User: The target is UPF0102 protein DDW86_08000 from a Clostridiales bacterium, and the binder is a nanobody, numbered sequentially along its chain.

Target sequence: MNQRKGENRILSTYRRELGKWGEEQACQYLIRQGYRIVYRNYRCPFGEVDIIASGEDQLVFAEVKTRTSTAFGTPAQAVNRKKQSRYRKAALCFLQDRHWKNASCRFDILEVFVRPDSSFHIHHIPNAYGV

Starting nanobody: QVQLVESGGGLVQAGGSLRLSCAASGFTFSILVFRWYRQAPGKEREWVAAIQGDDGSTYYADSVKGRFTISRDNAKNTVYLQMNSLKPEDTAVYYCNVRGFRGGRLTSDYWGQGTQVTVSA

The two are predicted to dock like this:
């Protein structure tokens, strides 16, 4: 009984820390690419966004996916209509909160692949939720 | 009259240290991101480090982590790059870059003239 509950907590802690680490790597990647990090882990009643960054002509709303296994043909732009709607609502909340009129927005996915030797790479999918 | 002036470059032996400065003047926008880049002969310019002026967050390329430290004096609009444990492969012209943003859009992107760093074996 307690061993299985303890194992679930250990796995949950590991996944949480891995996600935090992956988000940090994604921020460093965006900075290297020339963005400014505006906000992290933005939440509003209608949705949430992992990273909000400023780019050349657009605000970038980025989702970070950290993966520890080899992709089994994992689609780089897997899209869920419900999830896409939540991201749009979160973006509108953010723009309204900051009074940023006429901001152009882009929704990106940053996949952080961690290899067994602890090396990693980032697969950046710009404009993952449409055109 | 926006200006970026790098200084502090020079010749140093491997294992030594240098402190680069980048003084920014003439900027009128509220959010600045300071970056250091470097370019070795025959190579593409590469990013080295960055600091966000508003919250002081710092970021480093893997090749310089633990050896280089970027910092900012907000009162002087000056950014420093403290370079320790220098290696011959750090030899390059070092450039300061400032980007400014307003309303989530890039409004400025300025480069200095560069300062030479040479690390002898």
């Amino acid at each position: 009984m307690n061993q299985r509950k303890g194992e679930n907590r250990i796995l949950s802690t590991y996944r949480r820390e891995l996600g935090k680490w992956g988000e940090e790597q994604a921020c460093q990647y965006l900075i290297r690419q020339g963005y400014r990090i505006v906000y992290r882990n933005y939440r509003c009643p209608f949705g949430e966004v992992d990273i909000i960054a400023s780019g050349e002509d657009q605000l970038v709303f980025a989702e970070v996916k950290t993966r520890t296994s080899t992709a089994f043909g994992t689609p780089a732009q897997a899209v869920n209509r419900k999830k896409q709607s939540r991201y749009r609502k979160a973006a509108l909340c953010f723009l309204q909160d900051r009074h940023w009129k006429n901001a152009s927005c882009r929704f990106d996915i940053l996949e952080v692949f961690v290899r067994p030797d602890s090396s990693f790479h980032i697969h950046h999918i710009p404009n993952a939720y449409g055109v | 009259q926006v200006q970026l002036v790098e200084s502090g470059g020079g010749l140093v032996q491997a294992g030594g240290s240098l402190r680069l400065s980048c003084a920014a003047s003439g900027f009128t926008f509220s959010i600045l991101v300071f970056r250091w880049y470097r370019q070795a002969p025959g190579k593409e310019r590469e990013w080295v480090a960055a600091i966000q002026g508003d919250d002081g967050s710092t970021y480093y390329a893997d090749s310089v982590k633990g050896r280089f430290t970027i910092s900012r004096d907000n009162a002087k609009n000056t950014v420093y790059l403290q370079m320790n444990s220098l290696k011959p492969e750090d030899t390059a012209v070092y450039y300061c870059n400032v980007r400014g943003f307003r309303g989530g859009r890039l409004t400025s992107d300025y480069w200095g003239q560069g300062t030479q760093v040479t690390v002898s074996a």

What is the site like?

Advisor: It spans a target helix carrying C27, Q28, I31 and R32, a turn at G34 and Y35, a strand with R36 and I37, and a neighboring stretch from S54 to E56. All three CDRs and some framework residues touch it. Every structure and binding outcome here is computed, and none is measured.

User: Would I31->G in the binder's CDR1 be a predicted gain or loss for binding?

Advisor: A predicted gain. The isoleucine rests against target R36, while glycine only grazes it. That hydrophobic contact seems dispensable, and removing the side chain may ease crowding, though the contacts alone don't explain the improvement. This candidate becomes the parent sequence.

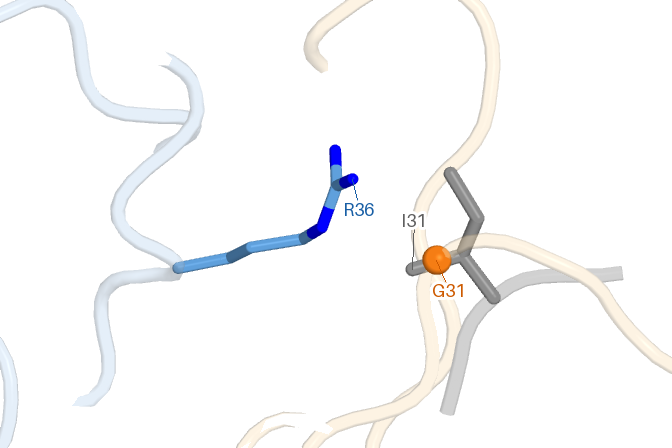
Binder change I31->G beside target R36, with the old side chain gray, the new one orange and target residues blue. Here and below, any dashes link polar atoms that lie close in one sampled model; the text counts only contacts that most of the models share.

User: Are G104->L and L106->G, together in CDR3, expected to weaken or strengthen the grip?

Advisor: To weaken it greatly. In the parent, binder G104 lightly brushes target S54, G55, Q58, L59 and W100, while binder L106 lies against target E56 and hydrogen-bonds backbone to backbone with G55 and E56. The candidate has no reliable modelled placement, and either change could be responsible.

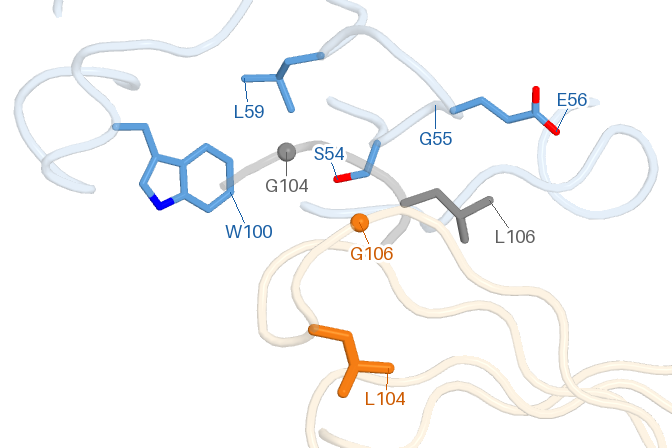
G104->L and L106->G, overlaid on the parent's pose near target S54, G55, E56, L59 and W100.

User: How does Q52->F with R105->H compare with the parent sequence in predicted affinity?

Advisor: It falls far short. Binder Q52, in CDR2, nestles against target I31 and I37 and hydrogen-bonds to the I37 backbone. Binder R105, in CDR3, touches target D57 and bonds to its backbone. Phenylalanine cannot replace the glutamine's bond, and histidine has less reach than arginine, but with no dependable pose their effects can't be separated.

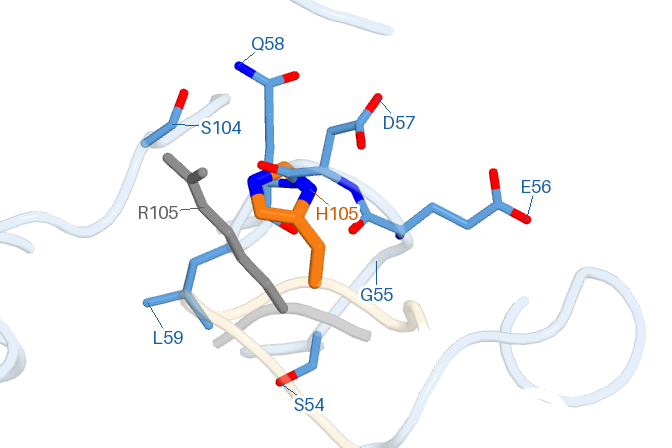
R105->H, overlaid on the parent's pose near target E56, D57 and Q58.

User: Is L106->G alone predicted to be deleterious to binding?

Advisor: Yes, severely. No convincing complex emerges, so this change suffices for a large predicted loss without G104->L. Glycine could still make the backbone bonds to target G55 and E56, which suggests that the leucine's side chain matters, by covering E56 or by steadying the loop.

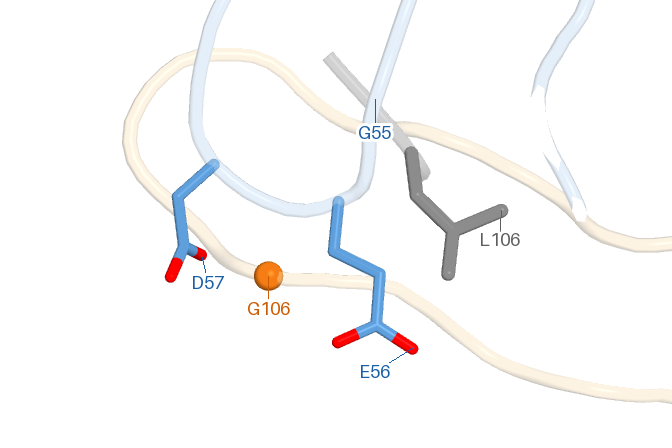
L106->G, overlaid on the parent's pose beside target G55, E56 and D57.

User: Would R99->A in CDR3 be a computed gain or loss?

Advisor: A large computed loss. In the parent, binder R99 hydrogen-bonds to the backbone of target G34 and forms a salt bridge with target E56. Alanine has neither the length nor the charge to link them, which probably explains why the candidate finds no settled position.

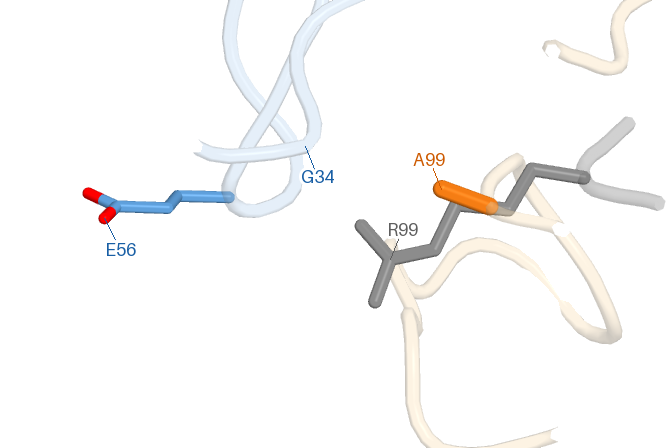
R99->A with target G34 and E56.

User: Do F101->Y and G104->P, both in CDR3, weaken or strengthen the modelled grip?

Advisor: They strengthen it in the prediction. Binder Y101 keeps the phenylalanine's contacts with target R36 and S54. Where glycine barely reached, binder P104 sits against target L59, W100 and A103, and its backbone hydrogen-bonds to S54. Binder G103 also gains a backbone bond to target R36, while binder R105 stops leaning on D57 and L106 gives up its backbone bonds to G55 and E56.

Proline plausibly stiffens the loop and suits that hydrophobic patch, but neither change is tried alone, so the credit belongs to the pair. Both join G31 in the parent sequence.

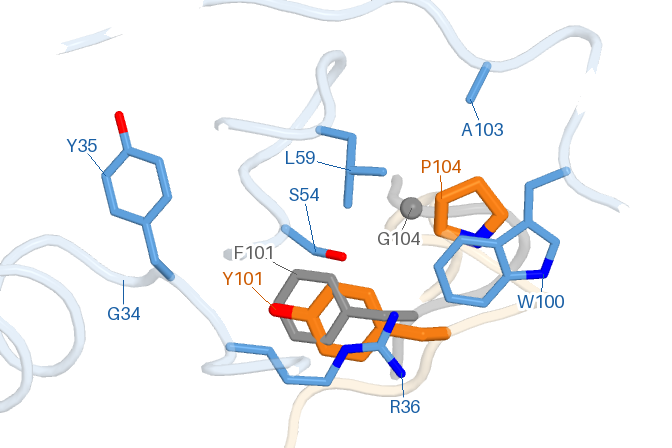
F101->Y and G104->P with target R36, S54, L59, W100 and A103.

User: How does the CDR2 pair Q52->I and Y59->F compare with this parent in expected affinity?

Advisor: It is predicted to fall well below it. Binder Y59 lies along the target helix at C27, Q28 and I31, and phenylalanine keeps the ring but drops the hydroxyl. Isoleucine at 52 cannot make the side-chain bond to target I37. No trustworthy pose results, and the hydroxyl's own importance stays unknown.

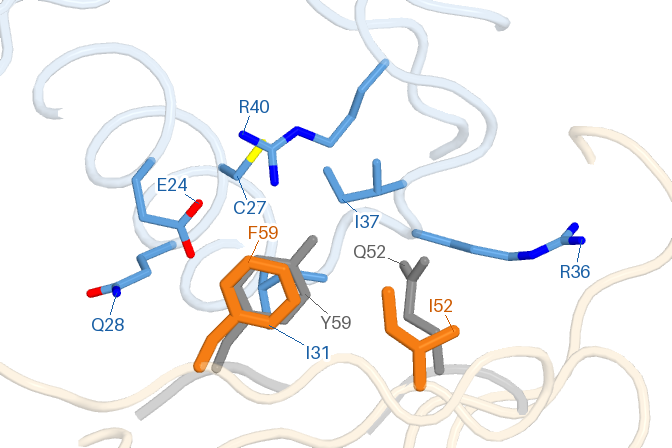
Q52->I and Y59->F with target C27, Q28, I31 and I37.

User: Is Q52->R deleterious to predicted binding?

Advisor: Yes, strongly, and the modelled binder has no clear placement. Arginine can donate hydrogen bonds, but it is longer than glutamine and charged. It may fit poorly against hydrophobic target I31 and I37, with the positive target R36 close by.

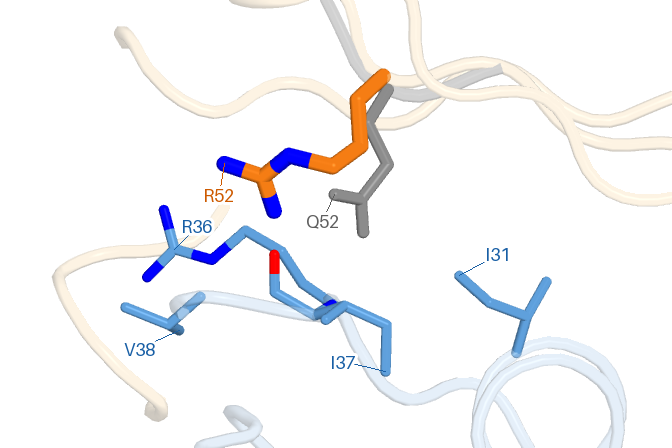
Q52->R, overlaid on the parent's pose near target I31, R36 and I37.

User: Would R35->Q with R99->G be a predicted gain or loss?

Advisor: A heavy predicted loss. Binder R35, in CDR1, hydrogen-bonds to the backbone of target I31, G34 and Y35, where the helix ends, and binder R99 links G34 to E56. Exposed carbonyls at a helix end generally suit arginine. The candidate lacks a credible pose, but since removing R99's side chain is already costly, R35's share is unclear.

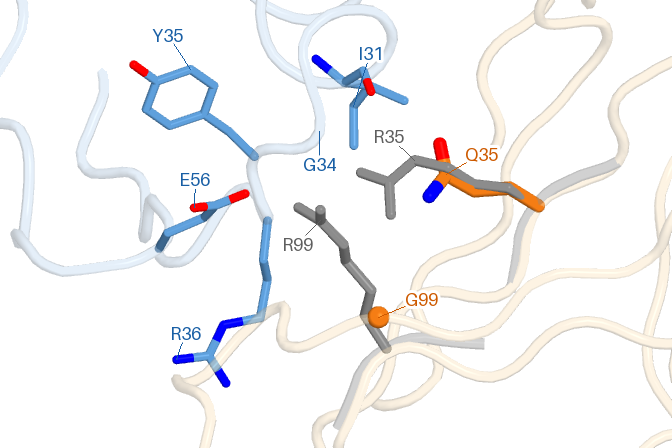
R35->Q and R99->G, overlaid on the parent's pose near target I31, G34, Y35 and E56.

User: Is Q52->L expected to weaken or strengthen the grip?

Advisor: To weaken it sharply, with no well-defined complex. Leucine is near glutamine in size and might seem a match for target I31 and I37, but it cannot bond to the I37 backbone. Taken with the arginine result, this suggests that the position needs both moderate size and a neutral hydrogen-bonding group.

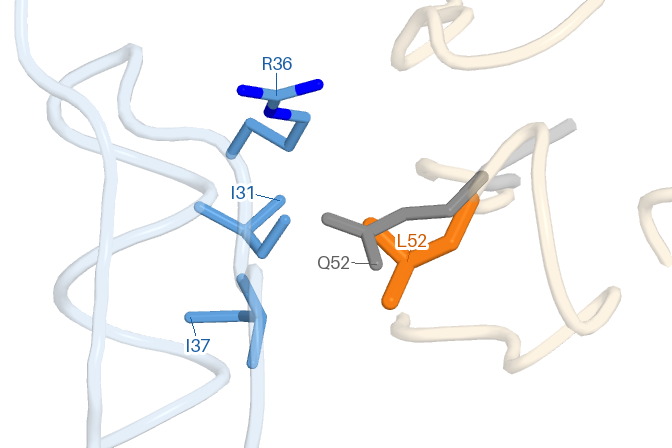
Q52->L, overlaid on the parent's pose near target I31, R36 and I37.

User: How does R99->H with L106->R compare with the parent sequence in computed affinity?

Advisor: It is predicted to be much weaker. Histidine is shorter than binder R99 and mostly uncharged, so it is unlikely to span target G34 and E56. Arginine at 106 might in principle pair with E56, which the leucine touches, but no stable placement appears to support a rescue. Either change may contribute.

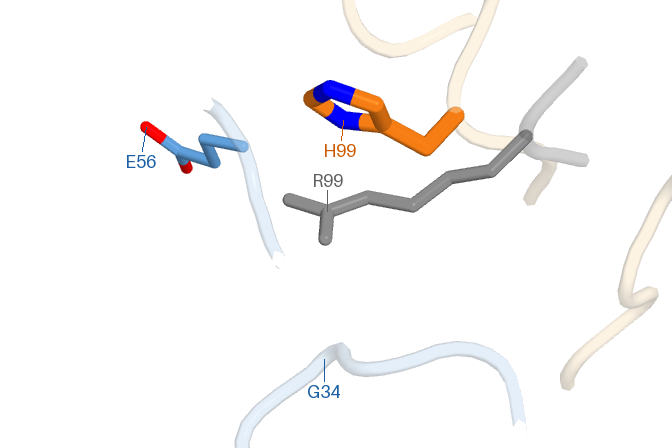
R99->H, overlaid on the parent's pose beside target G34 and E56.

User: Is L106->Y predicted to be deleterious?

Advisor: Yes, very. The tyrosine still touches target E56 and adds a backbone bond to G55, while binder Y101 and G103 gain bonds to target G34 and S54. However, binder R99 loses its salt bridge to E56, R35 its bond to G34, and P104 its bond to S54. The larger ring seems to rearrange its neighbors, and the new bonds apparently don't compensate.

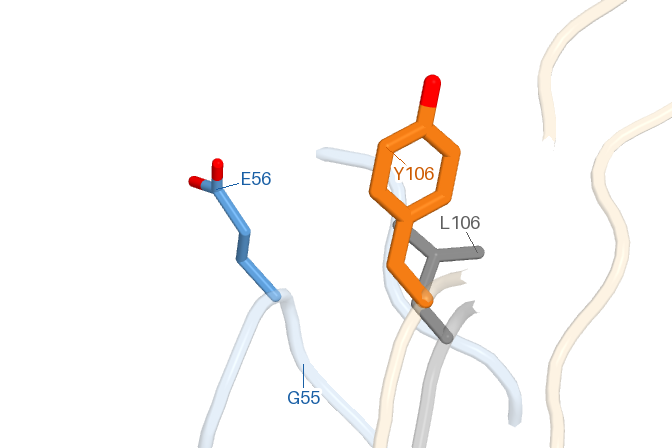
L106->Y with target G55 and E56.

User: Would Y59->T be a modelled gain or loss for binding?

Advisor: A big modelled loss. Threonine keeps contact with target Q28 and I31 but exchanges C27 for R32. Some contacts appear elsewhere, including a hydrogen bond from binder S57 to target R40, yet binder R35 loses its bonds to the backbone of target I31, G34 and Y35. The tyrosine may help seat the helix where R35 can reach them.

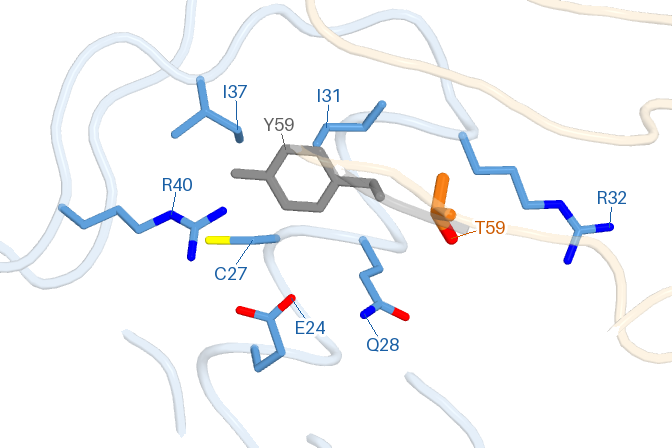
Y59->T with target C27, Q28, I31, R32 and R40.

User: Does Y59->L weaken or strengthen the predicted grip?

Advisor: It weakens the predicted grip considerably, leaving the pose uncertain. Leucine is hydrophobic, but shorter than tyrosine and branched. As with threonine, the likely shortcoming is the absence of a broad, flat ring against target C27, Q28 and I31.

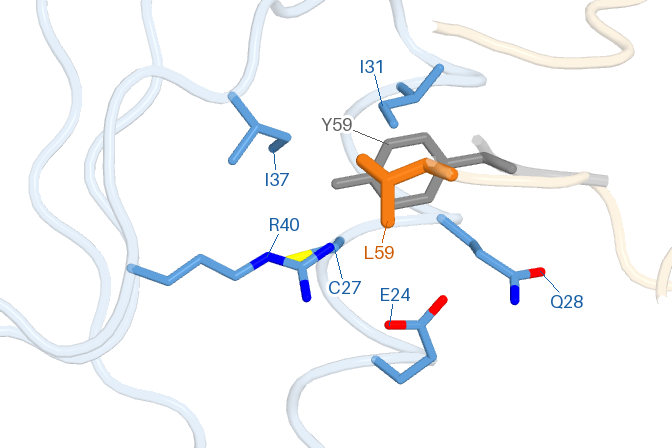
Y59->L with target C27, Q28 and I31.

User: How does R35->H with R99->T compare with the parent in expected affinity?

Advisor: It is expected to trail far behind. Binder H35 only skims target I31, and binder T99 makes no consistent contact, so the arginines' bonds around target G34 and E56 disappear. The nanobody shifts, and binder G103 and P104 lose their bonds to target R36 and S54. The arginines appear to position the wider interface, though this pair doesn't separate their roles.

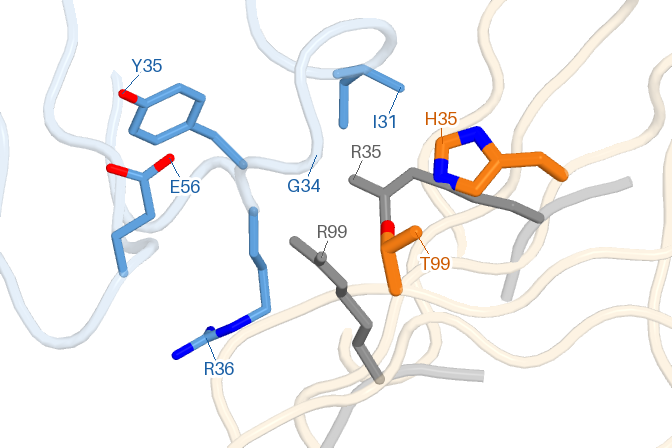
R35->H and R99->T with target I31, G34, Y35 and E56.

User: Is R99->Q deleterious to computed binding?

Advisor: Yes, the computed loss is large. Glutamine hardly reaches target G34 and makes no salt bridge with E56. Binder Y59 and L106 pick up other contacts, but binder R35 loses its bond to target I31, Q52 its contact with I31, and K65 its bond to target Q28. Polarity alone seems unable to replace arginine's reach and charge.

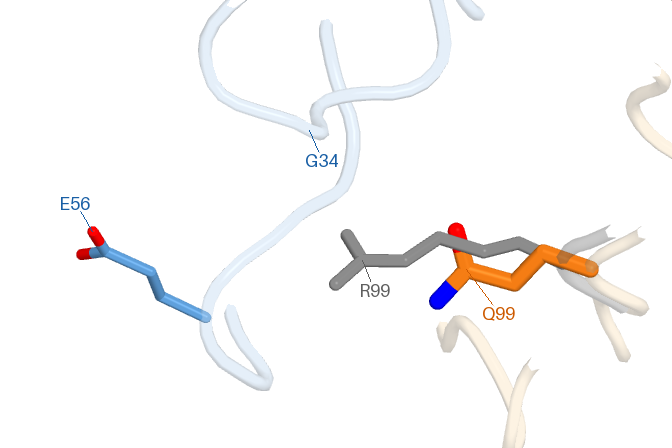
R99->Q with target G34 and E56.

User: Which design is best overall, and what does this target want from a binder?

Advisor: The best carries I31->G, F101->Y and G104->P. It is predicted to bind far better than the starting nanobody, with a confidently modelled interface.

Final sequence: QVQLVESGGGLVQAGGSLRLSCAASGFTFSGLVFRWYRQAPGKEREWVAAIQGDDGSTYYADSVKGRFTISRDNAKNTVYLQMNSLKPEDTAVYYCNVRGYRGPRLTSDYWGQGTQVTVSA

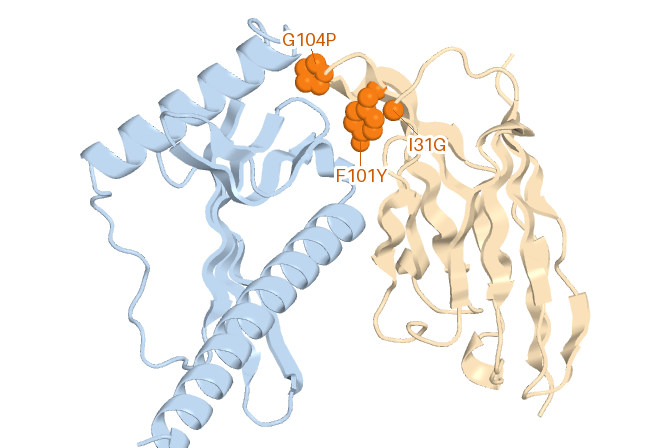
The whole final complex, with the target pale blue, the binder pale orange and side chains that differ from the start as orange spheres.

The predictions favor a long, positive arginine at binder 99 to link target G34 and E56, a neutral glutamine at 52 to bond to the I37 backbone, and tyrosine at 59 along the helix. They also favor keeping binder R35 at the helix end, although it is only ever changed alongside R99. Framework W47, D62 and K65 add contacts around target Q28, but their importance is untested.

In CDR3, they favor Y101 against target R36 and S54, combined with P104 against L59, W100 and A103, plus a medium-sized leucine at 106 beside E56. At binder 31, glycine is preferred to isoleucine.

They argue against shorter, uncharged residues at 99, hydrophobic or positive replacements at 52, threonine or leucine at 59, and glycine or tyrosine at 106. New contacts are a poor trade in these models when they come at the expense of the arginines' bonds around target G34.